Engineer: A glycine sits partway along a helix at this site, leaving a gap among the side chains beside a tyrosine. The target is a tetratricopeptide repeat protein from Verrucomicrobiota: MNELERRILAAQGYVELGLHEEAREELARLPAAAAERVDVIELAVLCHMGDQRWAEALVLTQKLCLLEPDEPGGFIHAAYCLHELGHTTEALDLLARGPASLRTKPVYYYNLGCYLACLGQDEKALRLLKQSFEMDGSLRSHARKDPDLNRLRSSLEKP

The starting design is an 88-residue minibinder: SIEEDVEELIDLILSEPPFEETEKLIKGIRELFSKIMYQVRVLGKDNKQEIINLNKPLSREVFDILVKRQSDKVIIMFLEIYRKALNS

Predicted starting complex, target first:
């Protein structure tokens, strides 16, 4: 394995273990040309999001959306960052206008539901959240602790 | 104990081993995660992520030292073993 590949592997491992500063240090040692690689940008996004640096992550997610316009990951991350920055209407619009590949992901329906709930559209939010639970049952457990869903808690406890 | 296994792994990683020591490192990593997953079995599968998170600082210490030694094969195997435990 060459030095570039080794540093990307180390950064990936650090991200998986939640060591975001160590991951950033590995990424910072990469040649400048490597900063344009999709895998490197994704790791940098995950580092920023893990440290709740939403504005920094958002810039990089927009780059991912341009580089891979049909992939769902960049759009999901960008919308999440927008929402955390208080721009929930923009987050909703971004996902709604995103690529068709988003519609195969349970997290797409879950996040739309959360954004709609925060915007006061409770009936639409519940329908999307329940769809996400049908696609991936583990999201129901996640929803129980999600602060975005506090007002909907009792409605979500029903099968 | 898991802490004793981590100390032994760190000592082994910091030594200058021949290629046979790489196999000892991989065996030690497998034994570490086997003990962590035994805790999951004893305390229940619903506690799996919590138990992994409680042992995560020790796993982080081992991984950081592996990266500093730049042992490609052992780093790859560590991540494969970790992912398998996380997904089991």
């Amino acid at each position: 394995m060459n030095e570039l590949e080794r540093r990307i592997l180390a950064a990936q491992g650090y991200v998986e273990l939640g060591l975001h500063e160590e991951a950033r240090e590995e990424l910072a040692r990469l040649p400048a040309a490597a900063a344009e690689r999709v895998d490197v940008i994704e790791l940098a996004v995950l580092c920023h999001m893990g440290d709740q640096r939403w504005a920094e992550a958002l810039v990089l997610t927009q780059k991912l959306c341009l580089l891979e316009p049909d992939e769902p990951g960049g759009f999901i991350h960008a919308a999440y960052c927008l929402h955390e920055l208080g721009h929930t209407t923009e987050a909703l619009d971004l996902l709604a206008r995103g690529p068709a590949s988003l519609r195969t992901k349970p997290v797409y329906y879950y996040n739309l539901g959360c954004y709609l709930a925060c915007l006061g559209q409770d009936e639409k939010a519940l329908r999307l959240l329940k769809q996400s639970f049908e696609m991936d049952g583990s999201l129901r457990s996640h929803a129980r602790k999600d602060p975005d869903l506090n007002r909907l808690r009792s409605s979500l406890e029903k099968p | 104990s898991i802490e004793e296994d981590v100390e032994e792994l760190i000592d082994l990683i910091l030594s200058e081993p021949p290629f046979e020591e790489t196999e000892k490192l991989i065996k030690g990593i497998r034994e570490l995660f086997s003990k962590i997953m035994y805790q999951v079995r004893v305390l229940g599968k619903d506690n799996k992520q919590e138990i992994i998170n409680l042992n995560k600082p020790l796993s982080r210490e081992v991984f950081d030292i592996l990266v500093k030694r730049q042992s490609d094969k052992v780093i790859i195997m560590f991540l494969e073993i970790y992912r398998k435990a996380l997904n089991s």

How do they meet?

Analyst: Binder helices 3 and 4 cover that glycine, G13, and its target neighbors L9, A10, Y14 and L17. Every structure and outcome here is a prediction, untested by experiment. Each step makes substitutions in the best binder so far, the parent sequence, and is compared with it.

Engineer: Take R to L at position 60, Q to S at position 70 and I to V at position 75. R60 touches target L17 and L19 and hydrogen-bonds to L17's backbone, Q70 grazes R6, and I75 meets L9.

Analyst: The combination is computed to be strongly unfavorable, with no reliable binding arrangement. Losing arginine's hydrogen bond or trimming the contact with L9 could each contribute.

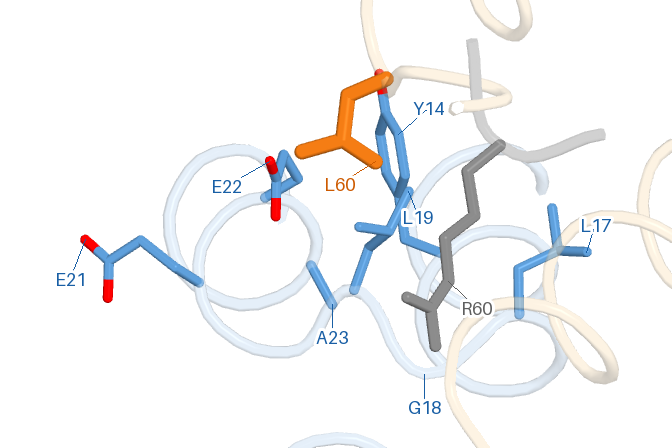
Position 60, R to L, near target L17 and L19, with old side chains gray, new orange and target residues blue. Here and below, any dashes link polar atoms that lie close in one sampled model; only those that persist from model to model count as bonds in the text.

Engineer: What about I to V at position 75, I to L at position 76 and L to V at position 79? All three touch target L9, while I76 also reaches M1 and L79 reaches G13.

Analyst: These are computed to be very unfavorable, and the binder finds no clear placement. All stay hydrophobic, but two shrink, perhaps loosening the fit around L9.

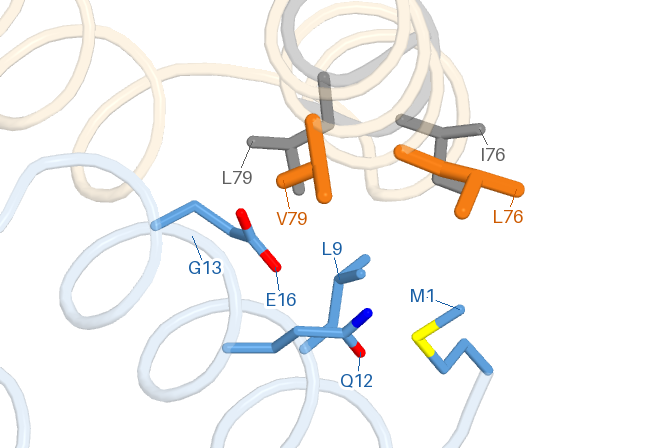
Positions 79, L to V, and 76, I to L, near target M1, L9 and G13.

Engineer: Y82 rests against target L17. How does Y to W at position 82 fare?

Analyst: It is computed to be unfavorable. Tryptophan keeps L17 and hydrogen-bonds to target E16's backbone. Binder R60 trades its backbone hydrogen bond for a salt bridge to target E22, and binder V67 loses Y14. The larger ring may displace the binder.

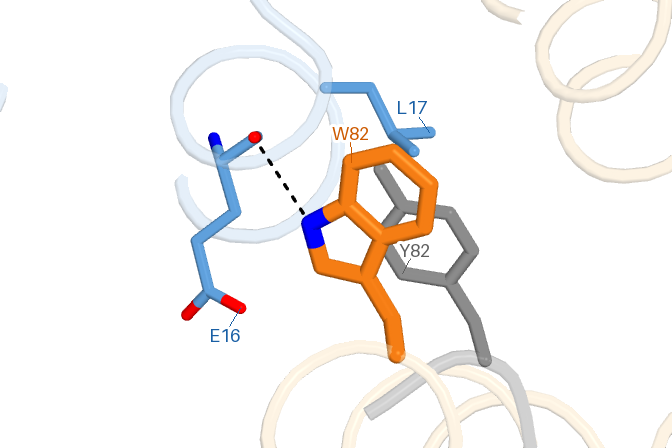
Position 82, Y to W, beside target E16 and L17.

Engineer: Consider R to Y at position 69 and Q to I at position 70. R69 has no lasting target contact, and Q70 only brushes R6.

Analyst: The pair is computed to be heavily unfavorable, leaving the complex unresolved. Such sparse original contacts don't explain why.

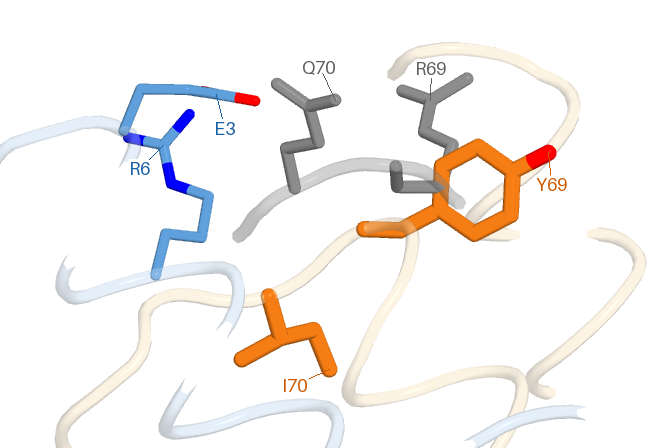
Positions 70, Q to I, and 69, R to Y, with target E3 and R6.

Engineer: And F to V at position 63 with L to I at position 79? F63 covers target G13, Y14 and L17, and L79 touches L9 and G13.

Analyst: Together they are computed to be strongly unfavorable, without a dependable pose. Glycine leaves space that a ring can fill and valine probably cannot, though the isoleucine may share the blame.

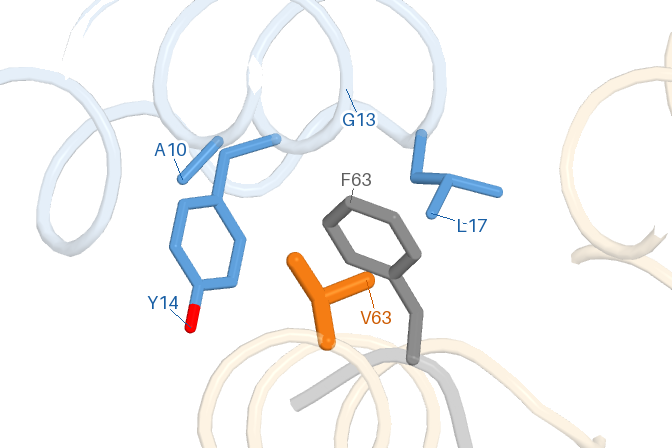
Position 63, F to V, facing target G13, Y14 and L17.

Engineer: Try D to P at position 64, Q to K at position 70 and K to E at position 73. D64 hydrogen-bonds to target Y14, Q70 skims R6, and K73 contacts no target residue steadily.

Analyst: This set is computed to be favorable and becomes the parent sequence. P64 only grazes Y14 and E73 stays clear, while K70 touches R6 and forms a salt bridge with target E3. That charge pairing may help, but no substitution is isolated.

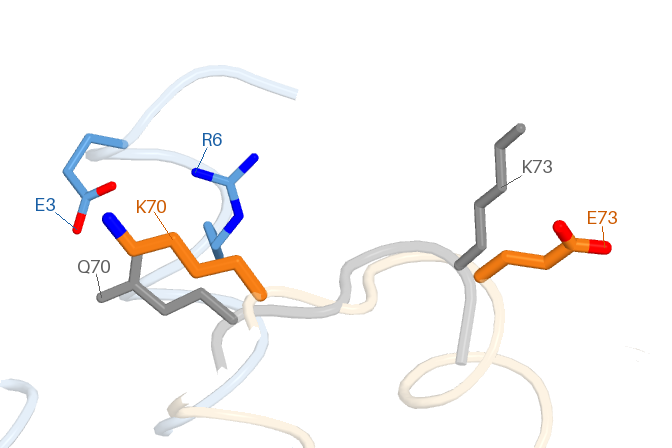
Positions 70, Q to K, and 73, K to E, with target E3 and R6.

Engineer: R69 still lacks a steady partner. What does R to H at position 69 do?

Analyst: The change is computed to be favorable and carries forward. Histidine has no steady partner either, so the effect seems indirect. Binder K56 gains a hydrogen bond to target G18's backbone, and P64 settles against Y14. K70's salt bridge disappears, suggesting it is dispensable.

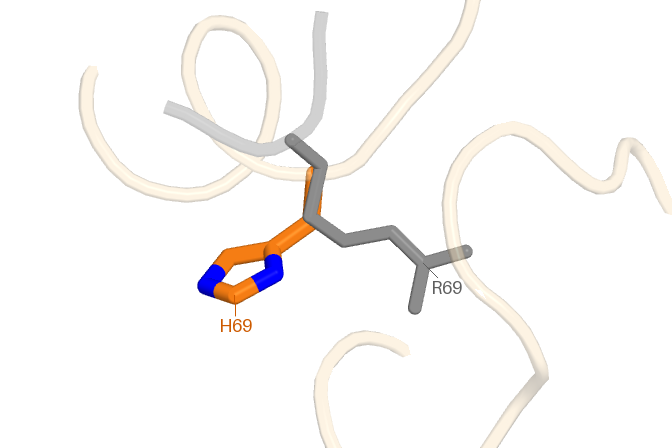
Position 69, R to H, with no target residue near enough to draw.

Engineer: Then K to E at position 35 and L to N at position 79? K35 is off the interface, and L79 now touches target G13 and L17.

Analyst: Computed to be favorable, both enter the parent sequence. E35 stays off the interface, and N79 only skims target L9, G13 and E16. Binder I52 gains L17 and F63 gains A10, so a shifted fit may outweigh the lost leucine contacts.

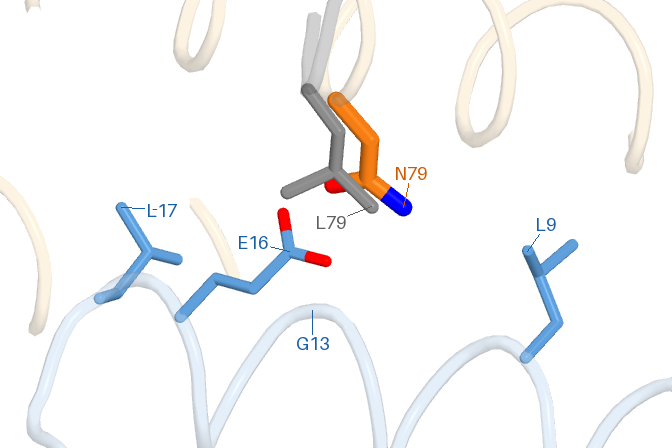
Position 79, L to N, near target L9, G13, E16 and L17.

Engineer: P64 lies against target Y14. How about P to L at position 64?

Analyst: That is computed to be neutral, so proline stays. Leucine meets Y14 too, and either nonpolar side chain apparently serves.

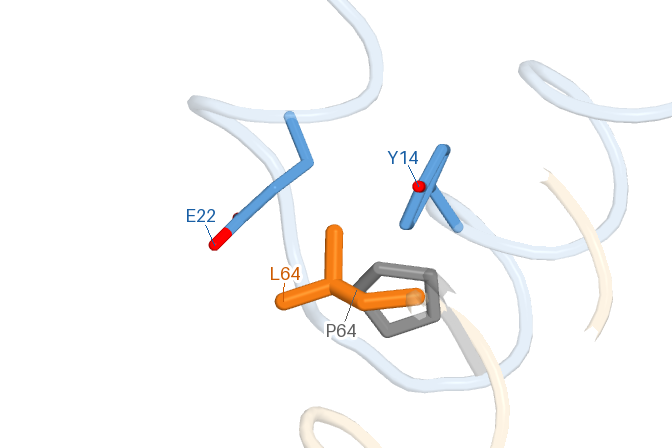
Position 64, P to L, with target Y14 and E22.

Engineer: Take D to S at position 72 and F to L at position 78. D72 touches target M1 and forms a salt bridge with R6, while F78 touches L17.

Analyst: The effect is computed to be negligible, and neither is kept. Serine retains M1 and hydrogen-bonds to R6, which may substitute for the charge pair. L78 loses L17, a contact that appears expendable.

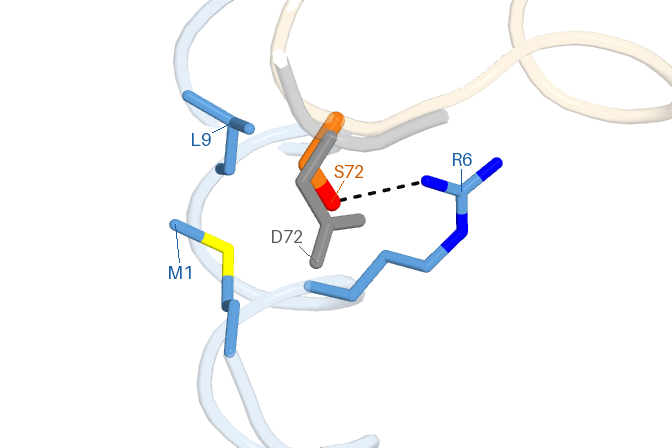
Position 72, D to S, near target M1, R6 and L9.

Engineer: What of R to K at position 41 and N to L at position 79? R41 has no steady target contact, and N79 brushes L9, G13 and E16.

Analyst: They are computed to be favorable and are both retained. K41 stays clear, L79 sits on G13, and binder N47 gains a hydrogen bond to target K145. Removing and restoring leucine have each accompanied a gain, always with another substitution, so neither residue is shown to be superior.

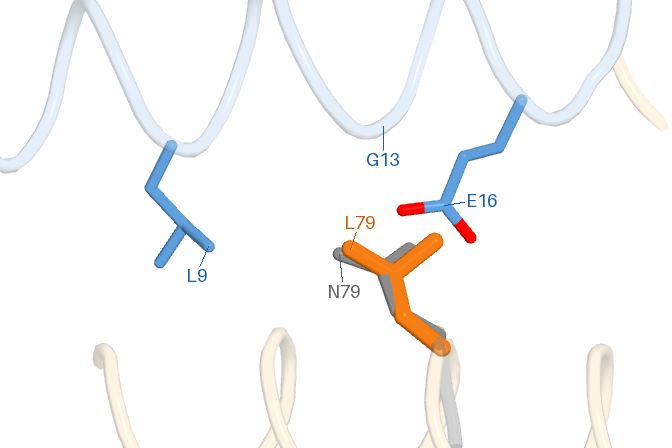
Position 79, N to L, near target L9, G13 and E16.

Engineer: Suppose F to L at position 63 and S to E at position 71. F63 spans target A10, G13, Y14 and L17, and S71 grazes R6.

Analyst: The result is computed to be sharply unfavorable, with no trustworthy docking. Leucine may lack the flat surface to cover that patch, although E71 could also matter.

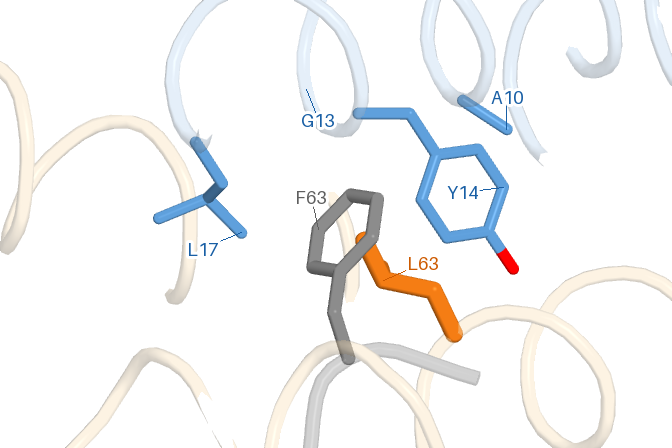
Position 63, F to L, facing target A10, G13, Y14 and L17.

Engineer: And E to A at position 50 with I to V at position 52? E50 has no regular target partner, and I52 touches L17.

Analyst: These are computed to be neutral and are dropped. A50 has no partner either, and valine still reaches L17, so the missing carbon seems unimportant.

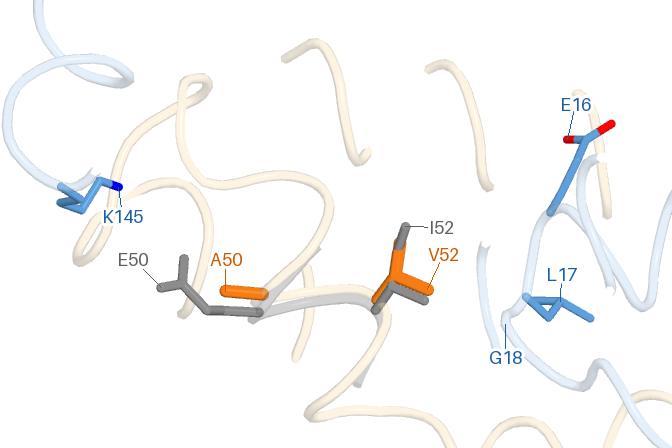
Positions 52, I to V, and 50, E to A, with target L17, G18 and K145.

Engineer: What about F to E at position 63 alone, replacing the ring over target A10, G13, Y14 and L17?

Analyst: By itself it is computed to be strongly unfavorable, and no convincing complex emerges. Glutamate likely brings an unpaired charge to a nonpolar patch while giving up the ring's coverage.

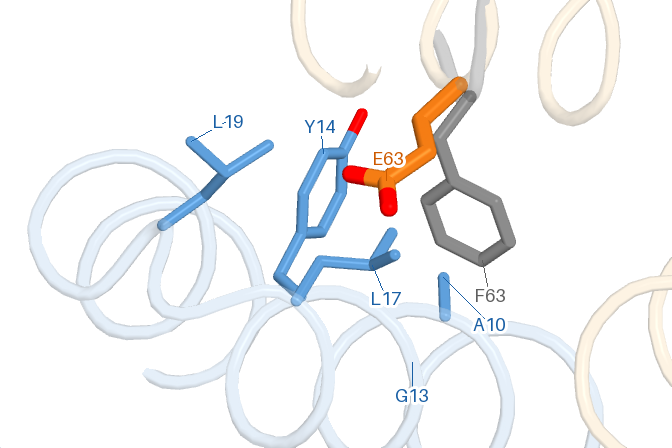
Position 63, F to E, facing target A10, G13, Y14 and L17.

Engineer: Consider F to I at position 63 and R to M at position 83. F63 covers that same patch, and R83 forms a salt bridge with target E16.

Analyst: This pair is computed to be highly unfavorable, leaving the binder's placement uncertain. Hydrophobicity alone may not suffice at 63, but methionine also cannot form the salt bridge.

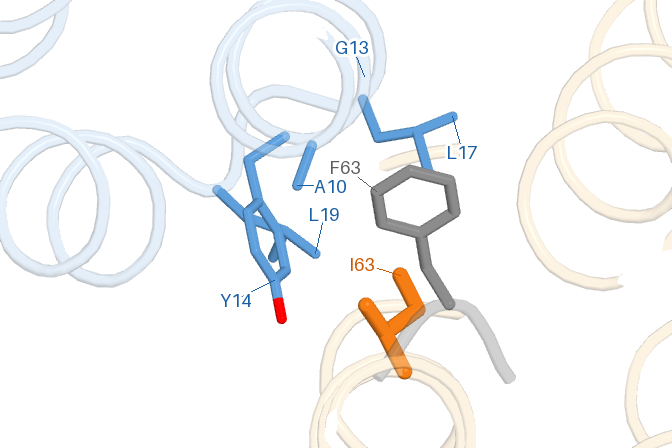
Position 63, F to I, near target G13, Y14 and L17.

Engineer: Try R to E at position 60, P to L at position 64 and V to A at position 67. R60 touches target L19 and pairs with E22, P64 meets Y14, and V67 touches A10, with a backbone hydrogen bond to R6.

Analyst: The trio is computed to be unfavorable. E60 keeps L19 but puts a negative charge beside E22, and A67 keeps the hydrogen bond but loses A10. L64 still meets Y14 and was neutral earlier, so the other two are likelier causes.

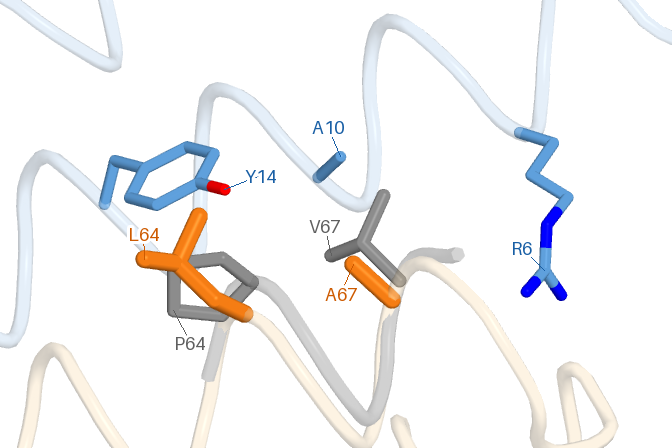
Positions 67, V to A, and 64, P to L, near target R6, A10 and Y14.

Engineer: What about I to V at position 52, F to Y at position 63 and D to E at position 72? I52 touches target L17, F63 covers the patch around G13, and D72 meets M1 and R6.

Analyst: The set is computed to be neutral, so the parent sequence stands. V52 keeps L17, and E72 keeps the R6 salt bridge while reaching L9. Tyrosine preserves phenylalanine's contacts and hydrogen-bonds to the backbone of target L9 and A10. The shared ring probably explains the tolerance.

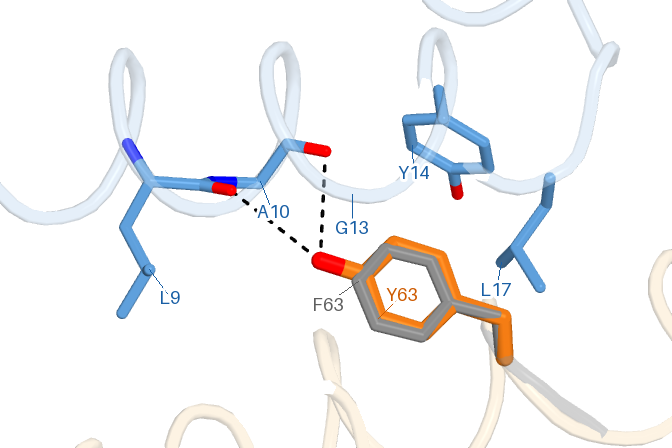
Position 63, F to Y, near target L9, A10, G13, Y14 and L17.

Engineer: Which design comes out best?

Analyst: The one carrying E35, K41, P64, H69, K70 and E73, with L79 restored. It is computed to be far more favorable than the start, with a confidently predicted interface: SIEEDVEELIDLILSEPPFEETEKLIKGIRELFSEIMYQVKVLGKDNKQEIINLNKPLSREVFPILVKHKSDEVIIMFLEIYRKALNS

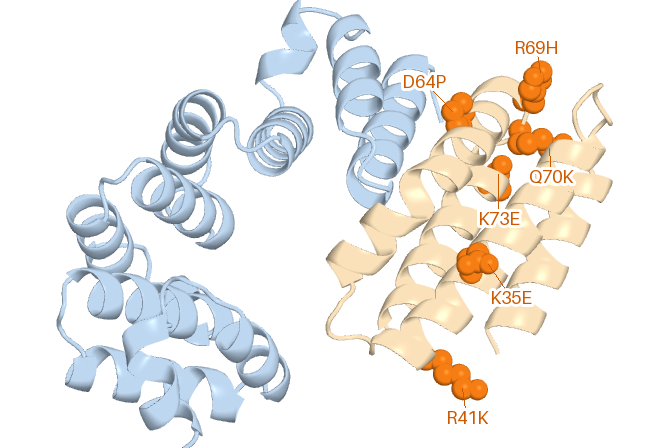
The whole complex, target pale blue and binder pale orange, with side chains differing from the start as orange spheres.

Engineer: What does this target want from a binder?

Analyst: The predictions favor an aromatic ring, F or Y, at binder position 63, over target G13. Around it they favor nonpolar contacts: V67 on A10, I75 and I76 on L9, P or L at 64 on Y14, and I or V at 52 with Y82 on L17. Position 79 accepts L or N.

At the rim, binder R60 pairs with target E22, R83 with E16, and D72 with R6, where E or S also seems tolerated. Binder loop residues D46 and N47 hydrogen-bond to target S141 and K145, and H69 appears to help indirectly.

Avoid glutamate at 63 and tryptophan at 82. Judging only from combined substitutions, also avoid aliphatic residues at 63, smaller side chains against target L9 or A10, and a negative charge facing E22.